Researcher: The target is UPF0102 protein BGO39_27430, from unclassified Chloroflexota: MERRARKTLGNLGERLAAGKLTEMGYRIISTNWRCEIGELDIVAWHGDCLTFVEVRTRRGGRAGTPEESITPVKRQRLQNLVEAYLISHTELQDGKGQPPPCRVDLAAVEFEPGGKLVRLDLIENIIN

The starting nanobody is: QVQLVESGGGLVRPGGSLRLSCAASGSTFIPKSMGWYRQAPGKQRELVARIMLDGSTDYADSVKGRFTISRDNAKNAVYLQMNSLKPEDTAVYYCNAIFVGDPLYLYWGQGTQVTVSS

Modelled complex:
Amino acid sequence: MERRARKTLGNLGERLAAGKLTEMGYRIISTNWRCEIGELDIVAWHGDCLTFVEVRTRRGGRAGTPEESITPVKRQRLQNLVEAYLISHTELQDGKGQPPPCRVDLAAVEFEPGGKLVRLDLIENIIN
Amino acid sequence: QVQLVESGGGLVRPGGSLRLSCAASGSTFIPKSMGWYRQAPGKQRELVARIMLDGSTDYADSVKGRFTISRDNAKNAVYLQMNSLKPEDTAVYYCNAIFVGDPLYLYWGQGTQVTVSS
Repeated sequence: MERRARKTLGNLGERLAAGKLTEMGYRIISTNWRCEIGELDIVAWHGDCLTFVEVRTRRGGRAGTPEESITPVKRQRLQNLVEAYLISHTELQDGKGQPPPCRVDLAAVEFEPGGKLVRLDLIENIIN
Repeated sequence: QVQLVESGGGLVRPGGSLRLSCAASGSTFIPKSMGWYRQAPGKQRELVARIMLDGSTDYADSVKGRFTISRDNAKNAVYLQMNSLKPEDTAVYYCNAIFVGDPLYLYWGQGTQVTVSS
């Protein structure tokens, strides 16, 4: 029950994040892209910048913010995932074989214990 | 505009050694990450070795103990010492560099050929 409820809440967080990004003018091109080293939650264009959005969902009564769960190890893993995405998507390269400028953002999603959404924020450039 | 220039490739017999060099020009910033990838004919480009600004490294399992990556931040350069070379190491080797900022930029070099053959 807890595992299913946690997965369902995470899926809802990702859908809410995708909706907010669309409202902000992002153009989503992939969700839940997987490779051997992990998963990228949302890949989207924001203007000419290819943006990778990590979605972190918190349930009420838990200590810490979604931001606090992004450790140095997680940041390096996200950078490695971005590299893997760009290698497998050479159609995104310019005429000189270079990938587009990139950014990794965090969508911070927080729910009350009863399921009410209380926060949905985009925090830009988390692997800077 | 940032450019990466590789050198040091060539033909070598099995068991031999080569040292690859790559320098980034066109930026005063020090890359967060520099590394080497390789691509054999008909295969996808794969990581060989990566070195971060803090000195931490990451190696493909197939090259551990044989290859050593290092960097010189004053020159924005990265090096790959390749020892005990095998025919399976034959590929085009590409340098890359990641400059973090807003936005993040990843650059590739044009590649240098390494051929290990009797």

Where does it sit?

Modeller: Its CDR2 and framework meet a helical stretch of the target, Gln76 to Ile87, while CDR3 reaches the Pro99 loop, the Cys102 strand and the C-terminal tail. Numbering is sequential along each chain, not by antibody convention. Every structure and binding effect here is computed, not measured.

Researcher: The first step is Arg50→Val + Leu104→Phe. In CDR2, Arg50 hydrogen-bonds to target Asn80 and forms a salt bridge with Glu83. In CDR3, Leu104 touches target Ile127 and Cys102, pairing backbones with the latter. What happens?

Modeller: The modelled interface deteriorates sharply. Phe104 keeps the backbone bond and lies along target residues Cys102 to Val104, but Val50 has no stable partner. Losing arginine's polar contacts is the likely cost, though the substitutions aren't separated.

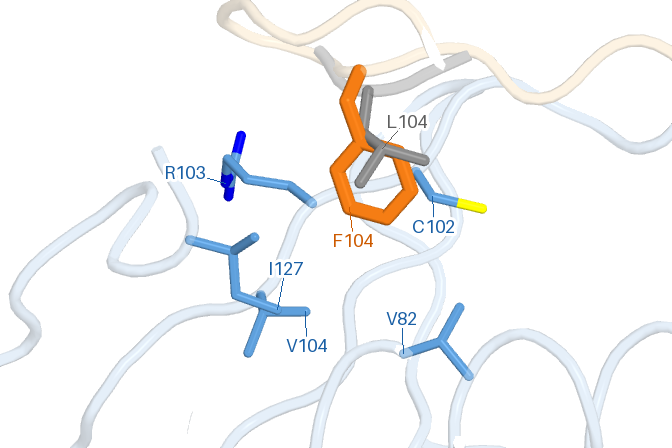
Leu104→Phe near target Cys102, Arg103 and Val104, with the old side chain gray, the new orange and target residues blue. In every panel, a dashed line is a polar contact in that particular model; the text follows the consensus of the predictions, so the two can differ.

Researcher: What about Ile98→Arg + Leu106→Met in CDR3? Ile98 rests against target Gln79 and Glu83, and Leu106 against Glu83 and Pro99.

Modeller: This is predicted to impair binding greatly. Arg98 retains only target Gln79, without bridging to Glu83, and Met106 loses Pro99. A new salt bridge from binder Asp102 to target Arg103 apparently cannot repay the lost packing.

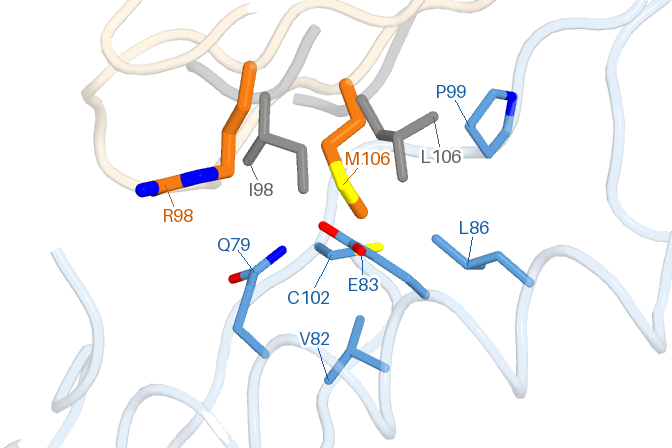
Ile98→Arg + Leu106→Met near target Gln79, Glu83 and Pro99.

Researcher: And Leu104→Met alone, at the contact with target Cys102 and Ile127?

Modeller: The modelled interface improves, making this the current lead. Met104 keeps both the packing and the backbone bond with Cys102 but leaves Ile127, while binder Lys32 gains a hydrogen bond to the backbone of target Asn128. Flexible, unbranched methionine may let the loop settle more comfortably.

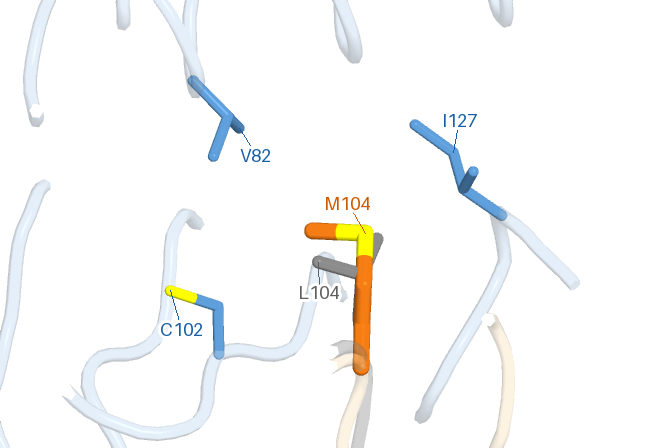
Leu104→Met beside target Val82, Cys102 and Ile127.

Researcher: Next is Lys32→Ser + Arg50→His, changing CDR1's link to target Asn128 and CDR2's to Asn80 and Glu83.

Modeller: The pair is predicted to impair binding. Ser32 loses its contact. His50 hydrogen-bonds to both of arginine's partners, and binder Asn96 adds a bond to Glu83, but the salt bridge is gone. Mostly neutral histidine may be a poor replacement beside that acid.

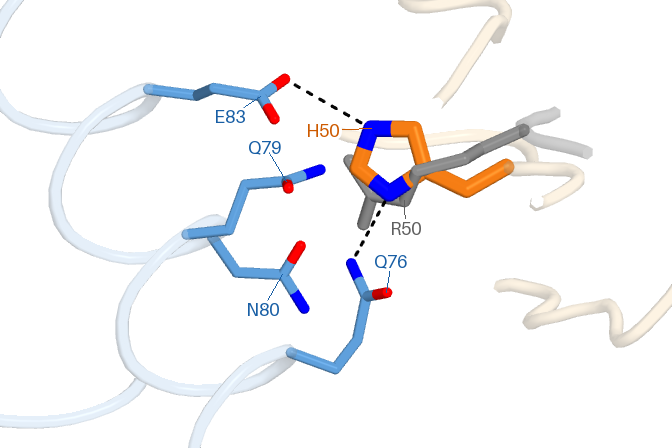
Arg50→His with target Asn80 and Glu83.

Researcher: How does Arg50→Tyr + Tyr105→Met fare? Arg50 holds target Asn80 and Glu83, while Tyr105 in CDR3 leans on target Pro101.

Modeller: There is a large deterioration in the modelled interface. Met105 still meets Pro101, whereas Tyr50 trades its position's polar bonds for packing against target Gln76, so suspicion falls mainly there.

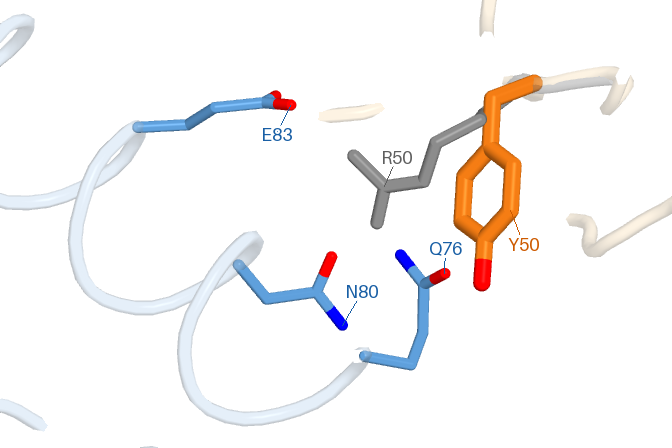
Arg50→Tyr facing target Gln76, Asn80 and Glu83.

Researcher: Lys32→His + Gly101→Asn involves two hydrogen bonds to the target's tail: Lys32 to Asn128, and the backbone of CDR3's Gly101 to Asn125. What follows?

Modeller: The modelled interface deteriorates. Both bonds disappear, with His32 merely grazing target Gln79 and Asn101 finding no lasting contact. Glycine may permit a loop shape that asparagine disfavors.

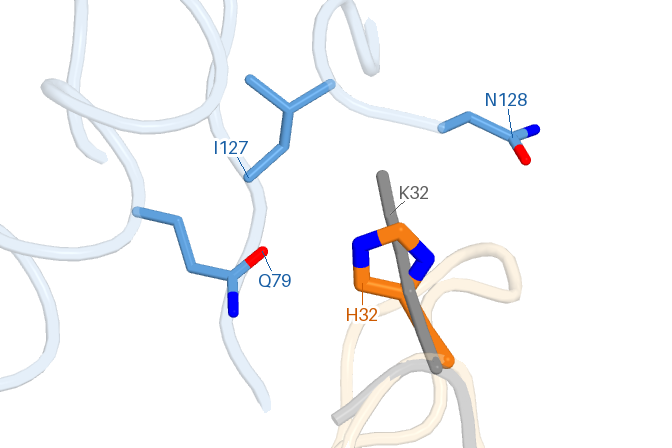
Lys32→His near target Gln79, Ile127 and Asn128.

Researcher: Then comes Val100→Tyr + Pro103→Ala, where the old CDR3 residues touch target Asn128 and Pro101, respectively.

Modeller: Together they are predicted to improve binding, and both join Met104 in the current lead. Tyr100 keeps Asn128 and hydrogen-bonds to target Gln79, Ala103 makes only glancing contacts, and Met104 gains target Val82. Binder Lys32 loses its bond, but binder Asp102 no longer sits close to the like-charged target Glu124. Added reach and reduced repulsion could both contribute.

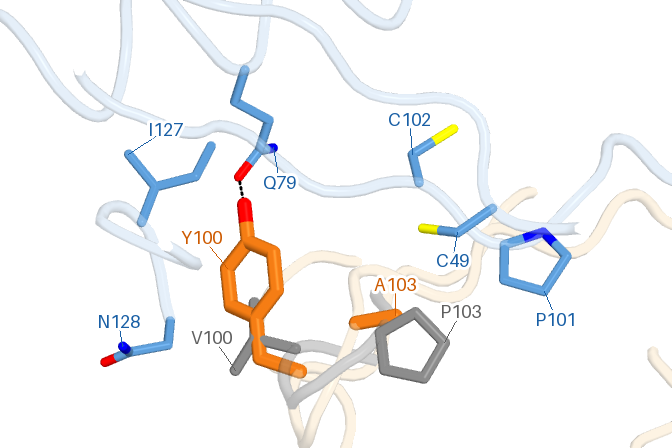
Val100→Tyr + Pro103→Ala among target Gln79, Pro101 and Asn128.

Researcher: What of Ile30→Thr + Met52→Thr? Ile30 in CDR1 has no regular partner, and Met52 in CDR2 now just brushes target Gln76 and Gln79.

Modeller: Predicted binding is essentially unchanged, so the current lead stays. Neither threonine engages the target, and binder Ile98 loses its packing with target Glu83. Both substituted positions seem peripheral.

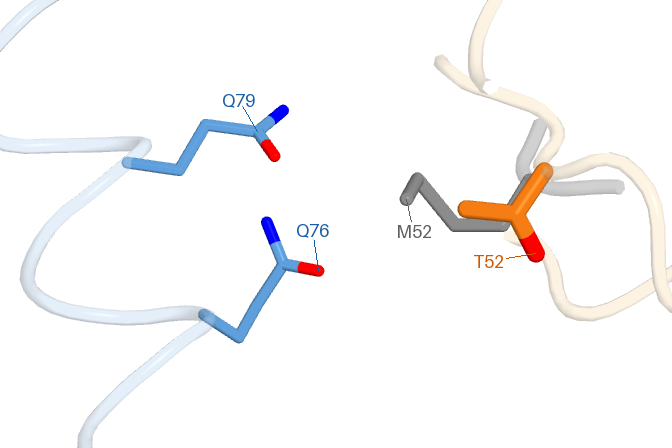
Met52→Thr near target Gln76 and Gln79.

Researcher: And Leu106→Ala, where leucine lies against target Pro99?

Modeller: That alone is predicted to impair binding severely. Ala106 scarcely reaches target Gln98 and Pro99, suggesting that a methyl group cannot supply the nonpolar bulk this patch needs.

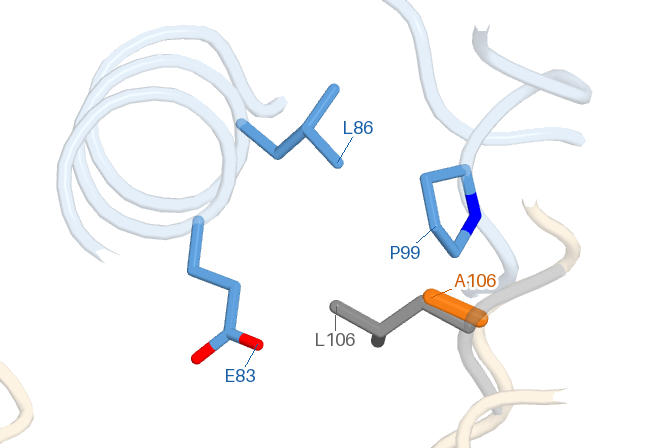
Leu106→Ala beside target Glu83, Leu86 and Pro99.

Researcher: Thr28→Ser + Ser56→Thr changes residues in CDR1 and CDR2, neither in sustained contact with the target. How does it compare?

Modeller: The modelled interface holds about level, and neither is carried forward. Both new residues remain unengaged, which probably explains it, although binder Ile98 again slips off target Glu83.

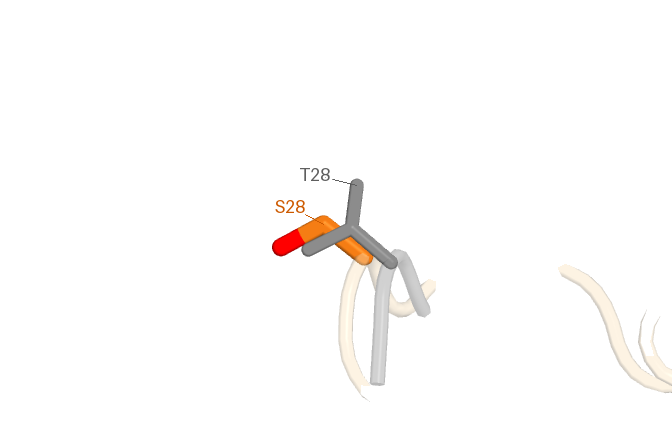
Thr28→Ser, with no target residue near enough to draw.

Researcher: Consider Arg50→Met + Tyr100→Trp. Arg50 bonds to target Asn80 and Glu83, while Tyr100 engages target Gln79 and Asn128.

Modeller: Here the modelled interface deteriorates greatly. Trp100 covers target Ile127 and Asn128 but lacks the Gln79 bond, and Met50 only skims the helix. Length without charge or hydrogen-bond donors seems inadequate at 50, though tryptophan may share the blame.

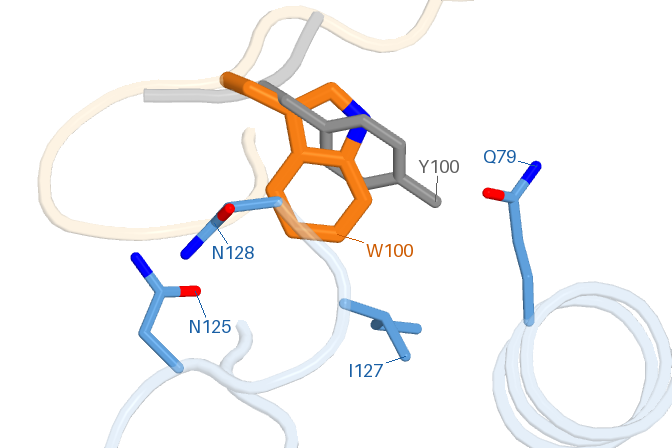
Tyr100→Trp with target Gln79, Ile127 and Asn128.

Researcher: What about Ser33→Ala + Arg50→Gln? Ser33 in CDR1 grazes target Gln79, and Arg50 has the same two partners.

Modeller: Expected binding is heavily impaired. Ala33 still grazes Gln79, Gln50 hydrogen-bonds to target Gln76 and Glu83, and binder Gly101 gains a backbone bond to target Asn128. As with histidine, neutral hydrogen bonds appear not to replace arginine's interactions.

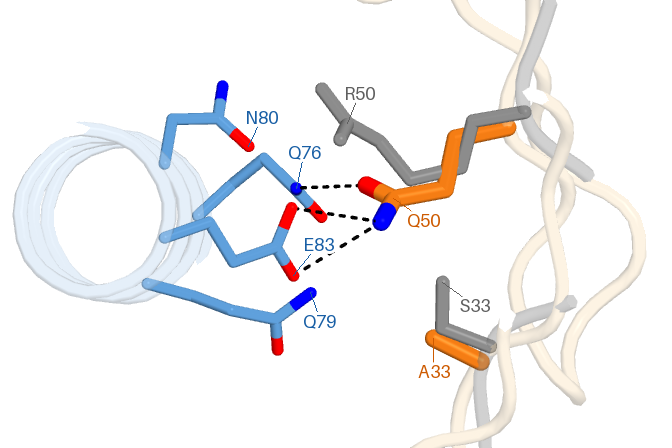
Ser33→Ala + Arg50→Gln facing target Gln76, Gln79, Asn80 and Glu83.

Researcher: Now Ser33→Gln + Tyr100→Phe. Serine lightly touches target Gln79, while tyrosine hydrogen-bonds to it and rests on Asn128.

Modeller: This step improves the modelled interface and becomes the current lead. Gln33 takes over the Gln79 bond, and Phe100 lies against target Ile127 and Asn128, although binder Ile98 loses its helix contacts. Dividing polar bonding and packing between two residues may suit the site, but neither earns the credit alone.

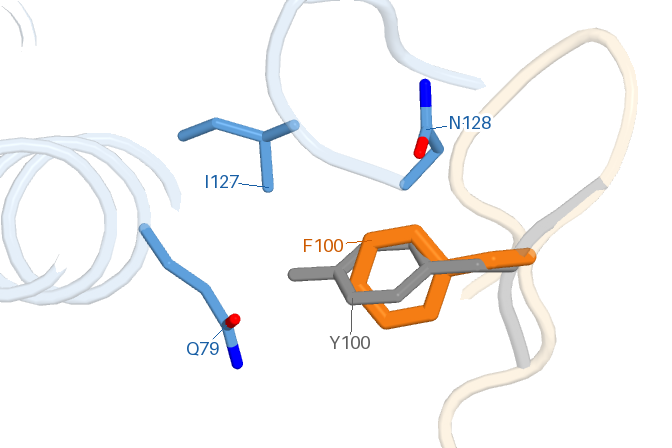
Tyr100→Phe beside target Gln79, Ile127 and Asn128.

Researcher: What does Leu106→Gly do at the contact with target Pro99?

Modeller: It is predicted to impair binding drastically. No reliable arrangement of the complex emerges, so new contacts can't be read, but the result fits the need for bulk inferred from alanine.

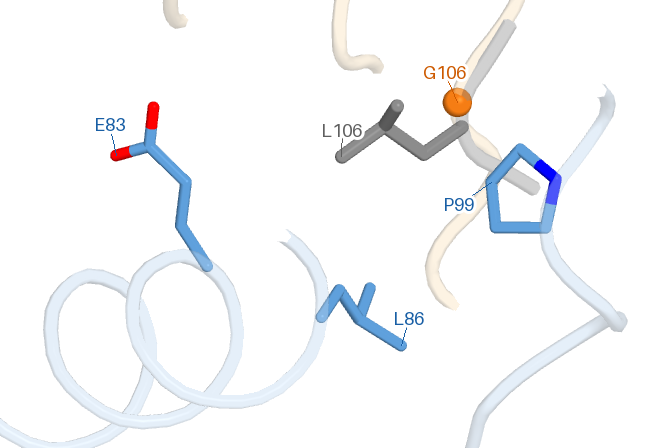
Leu106→Gly with target Glu83, Leu86 and Pro99.

Researcher: And Arg50→Phe + Phe100→Ser? In the current lead, Arg50 shows just its bond to target Asn80, and Phe100 covers target Ile127 and Asn128.

Modeller: The modelled interface deteriorates steeply, and the nanobody shifts position. Phe50 meets target Gln76, while Ser100 hardly reaches Asn128. Removing a polar anchor and aromatic packing together probably loosens both areas.

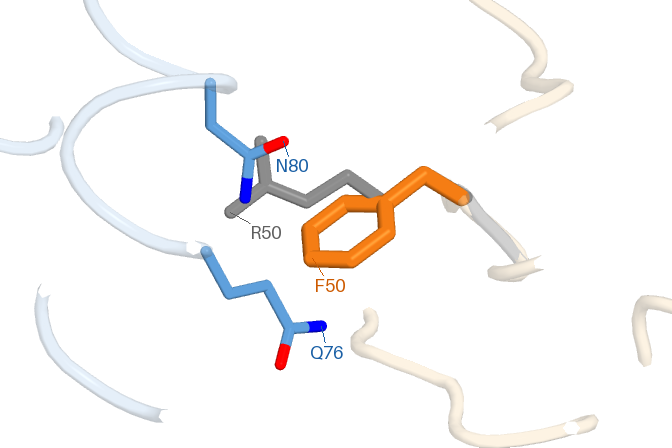
Arg50→Phe near target Gln76 and Asn80, with the old binder overlaid on the new pose.

Researcher: How about Arg50→Tyr + Leu106→Trp, at the contacts with target Asn80 and Pro99, respectively?

Modeller: Predicted binding is impaired, so the current lead stands. Tyr50 only brushes target Gln76. Trp106 spans target Glu83, Leu86 and Pro99, and binder Tyr37 adds packing against Glu83. That extra surface may partly offset losing arginine, but tryptophan's own effect isn't isolated.

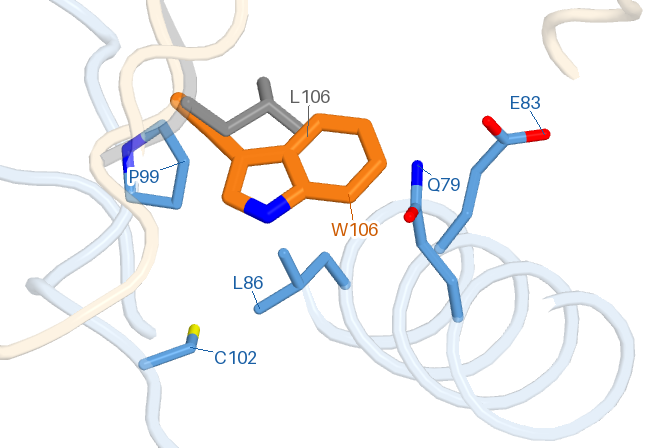
Leu106→Trp among target Glu83, Leu86 and Pro99.

Researcher: Which design comes out best overall?

Modeller: The one carrying Ser33→Gln + Val100→Phe + Pro103→Ala + Leu104→Met. It is predicted to bind far better than the start, with a confidently modelled interface. Its sequence is: QVQLVESGGGLVRPGGSLRLSCAASGSTFIPKQMGWYRQAPGKQRELVARIMLDGSTDYADSVKGRFTISRDNAKNAVYLQMNSLKPEDTAVYYCNAIFFGDAMYLYWGQGTQVTVSS

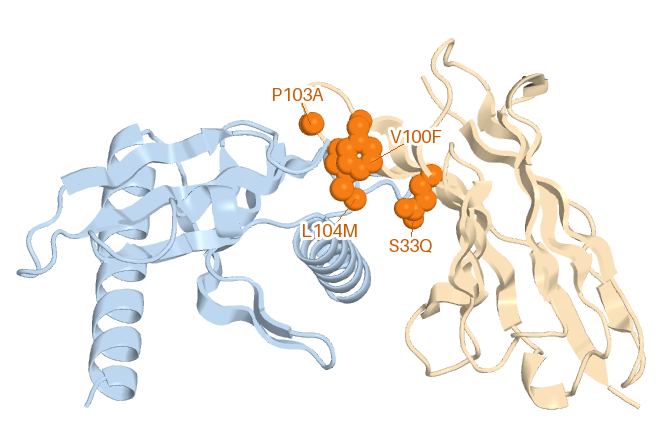
The final complex, with the target pale blue, the binder pale orange and side chains that differ from the start as orange spheres.

Researcher: So what does this target want from a binder?

Modeller: Along the target's helix, the predictions favor polar partners: binder Gln33 for Gln79, Arg50 for Asn80 and Tyr37 for Glu83. Every step replacing Arg50 fares worse, though each includes a second substitution. Its salt bridge is absent from the final model, so charge pairing may be only part of its value.

In CDR3, they favor nonpolar packing: Phe100 against target Ile127 and Asn128, flexible Met104 against target Gln79, Val82 and Cys102, and Leu106 against target Pro99. The binder's aromatic Tyr105, Tyr107 and Trp108 cover the target loop from Gln98 to Pro101. Backbone hydrogen bonds tie binder Gly101, Met104 and Trp108 to target Asn125, Cys102 and Gln98, respectively.

The predictions argue most directly against shrinking Leu106, repeatedly against replacing Arg50, and more tentatively against disturbing Gly101 or putting a small residue at binder position 100.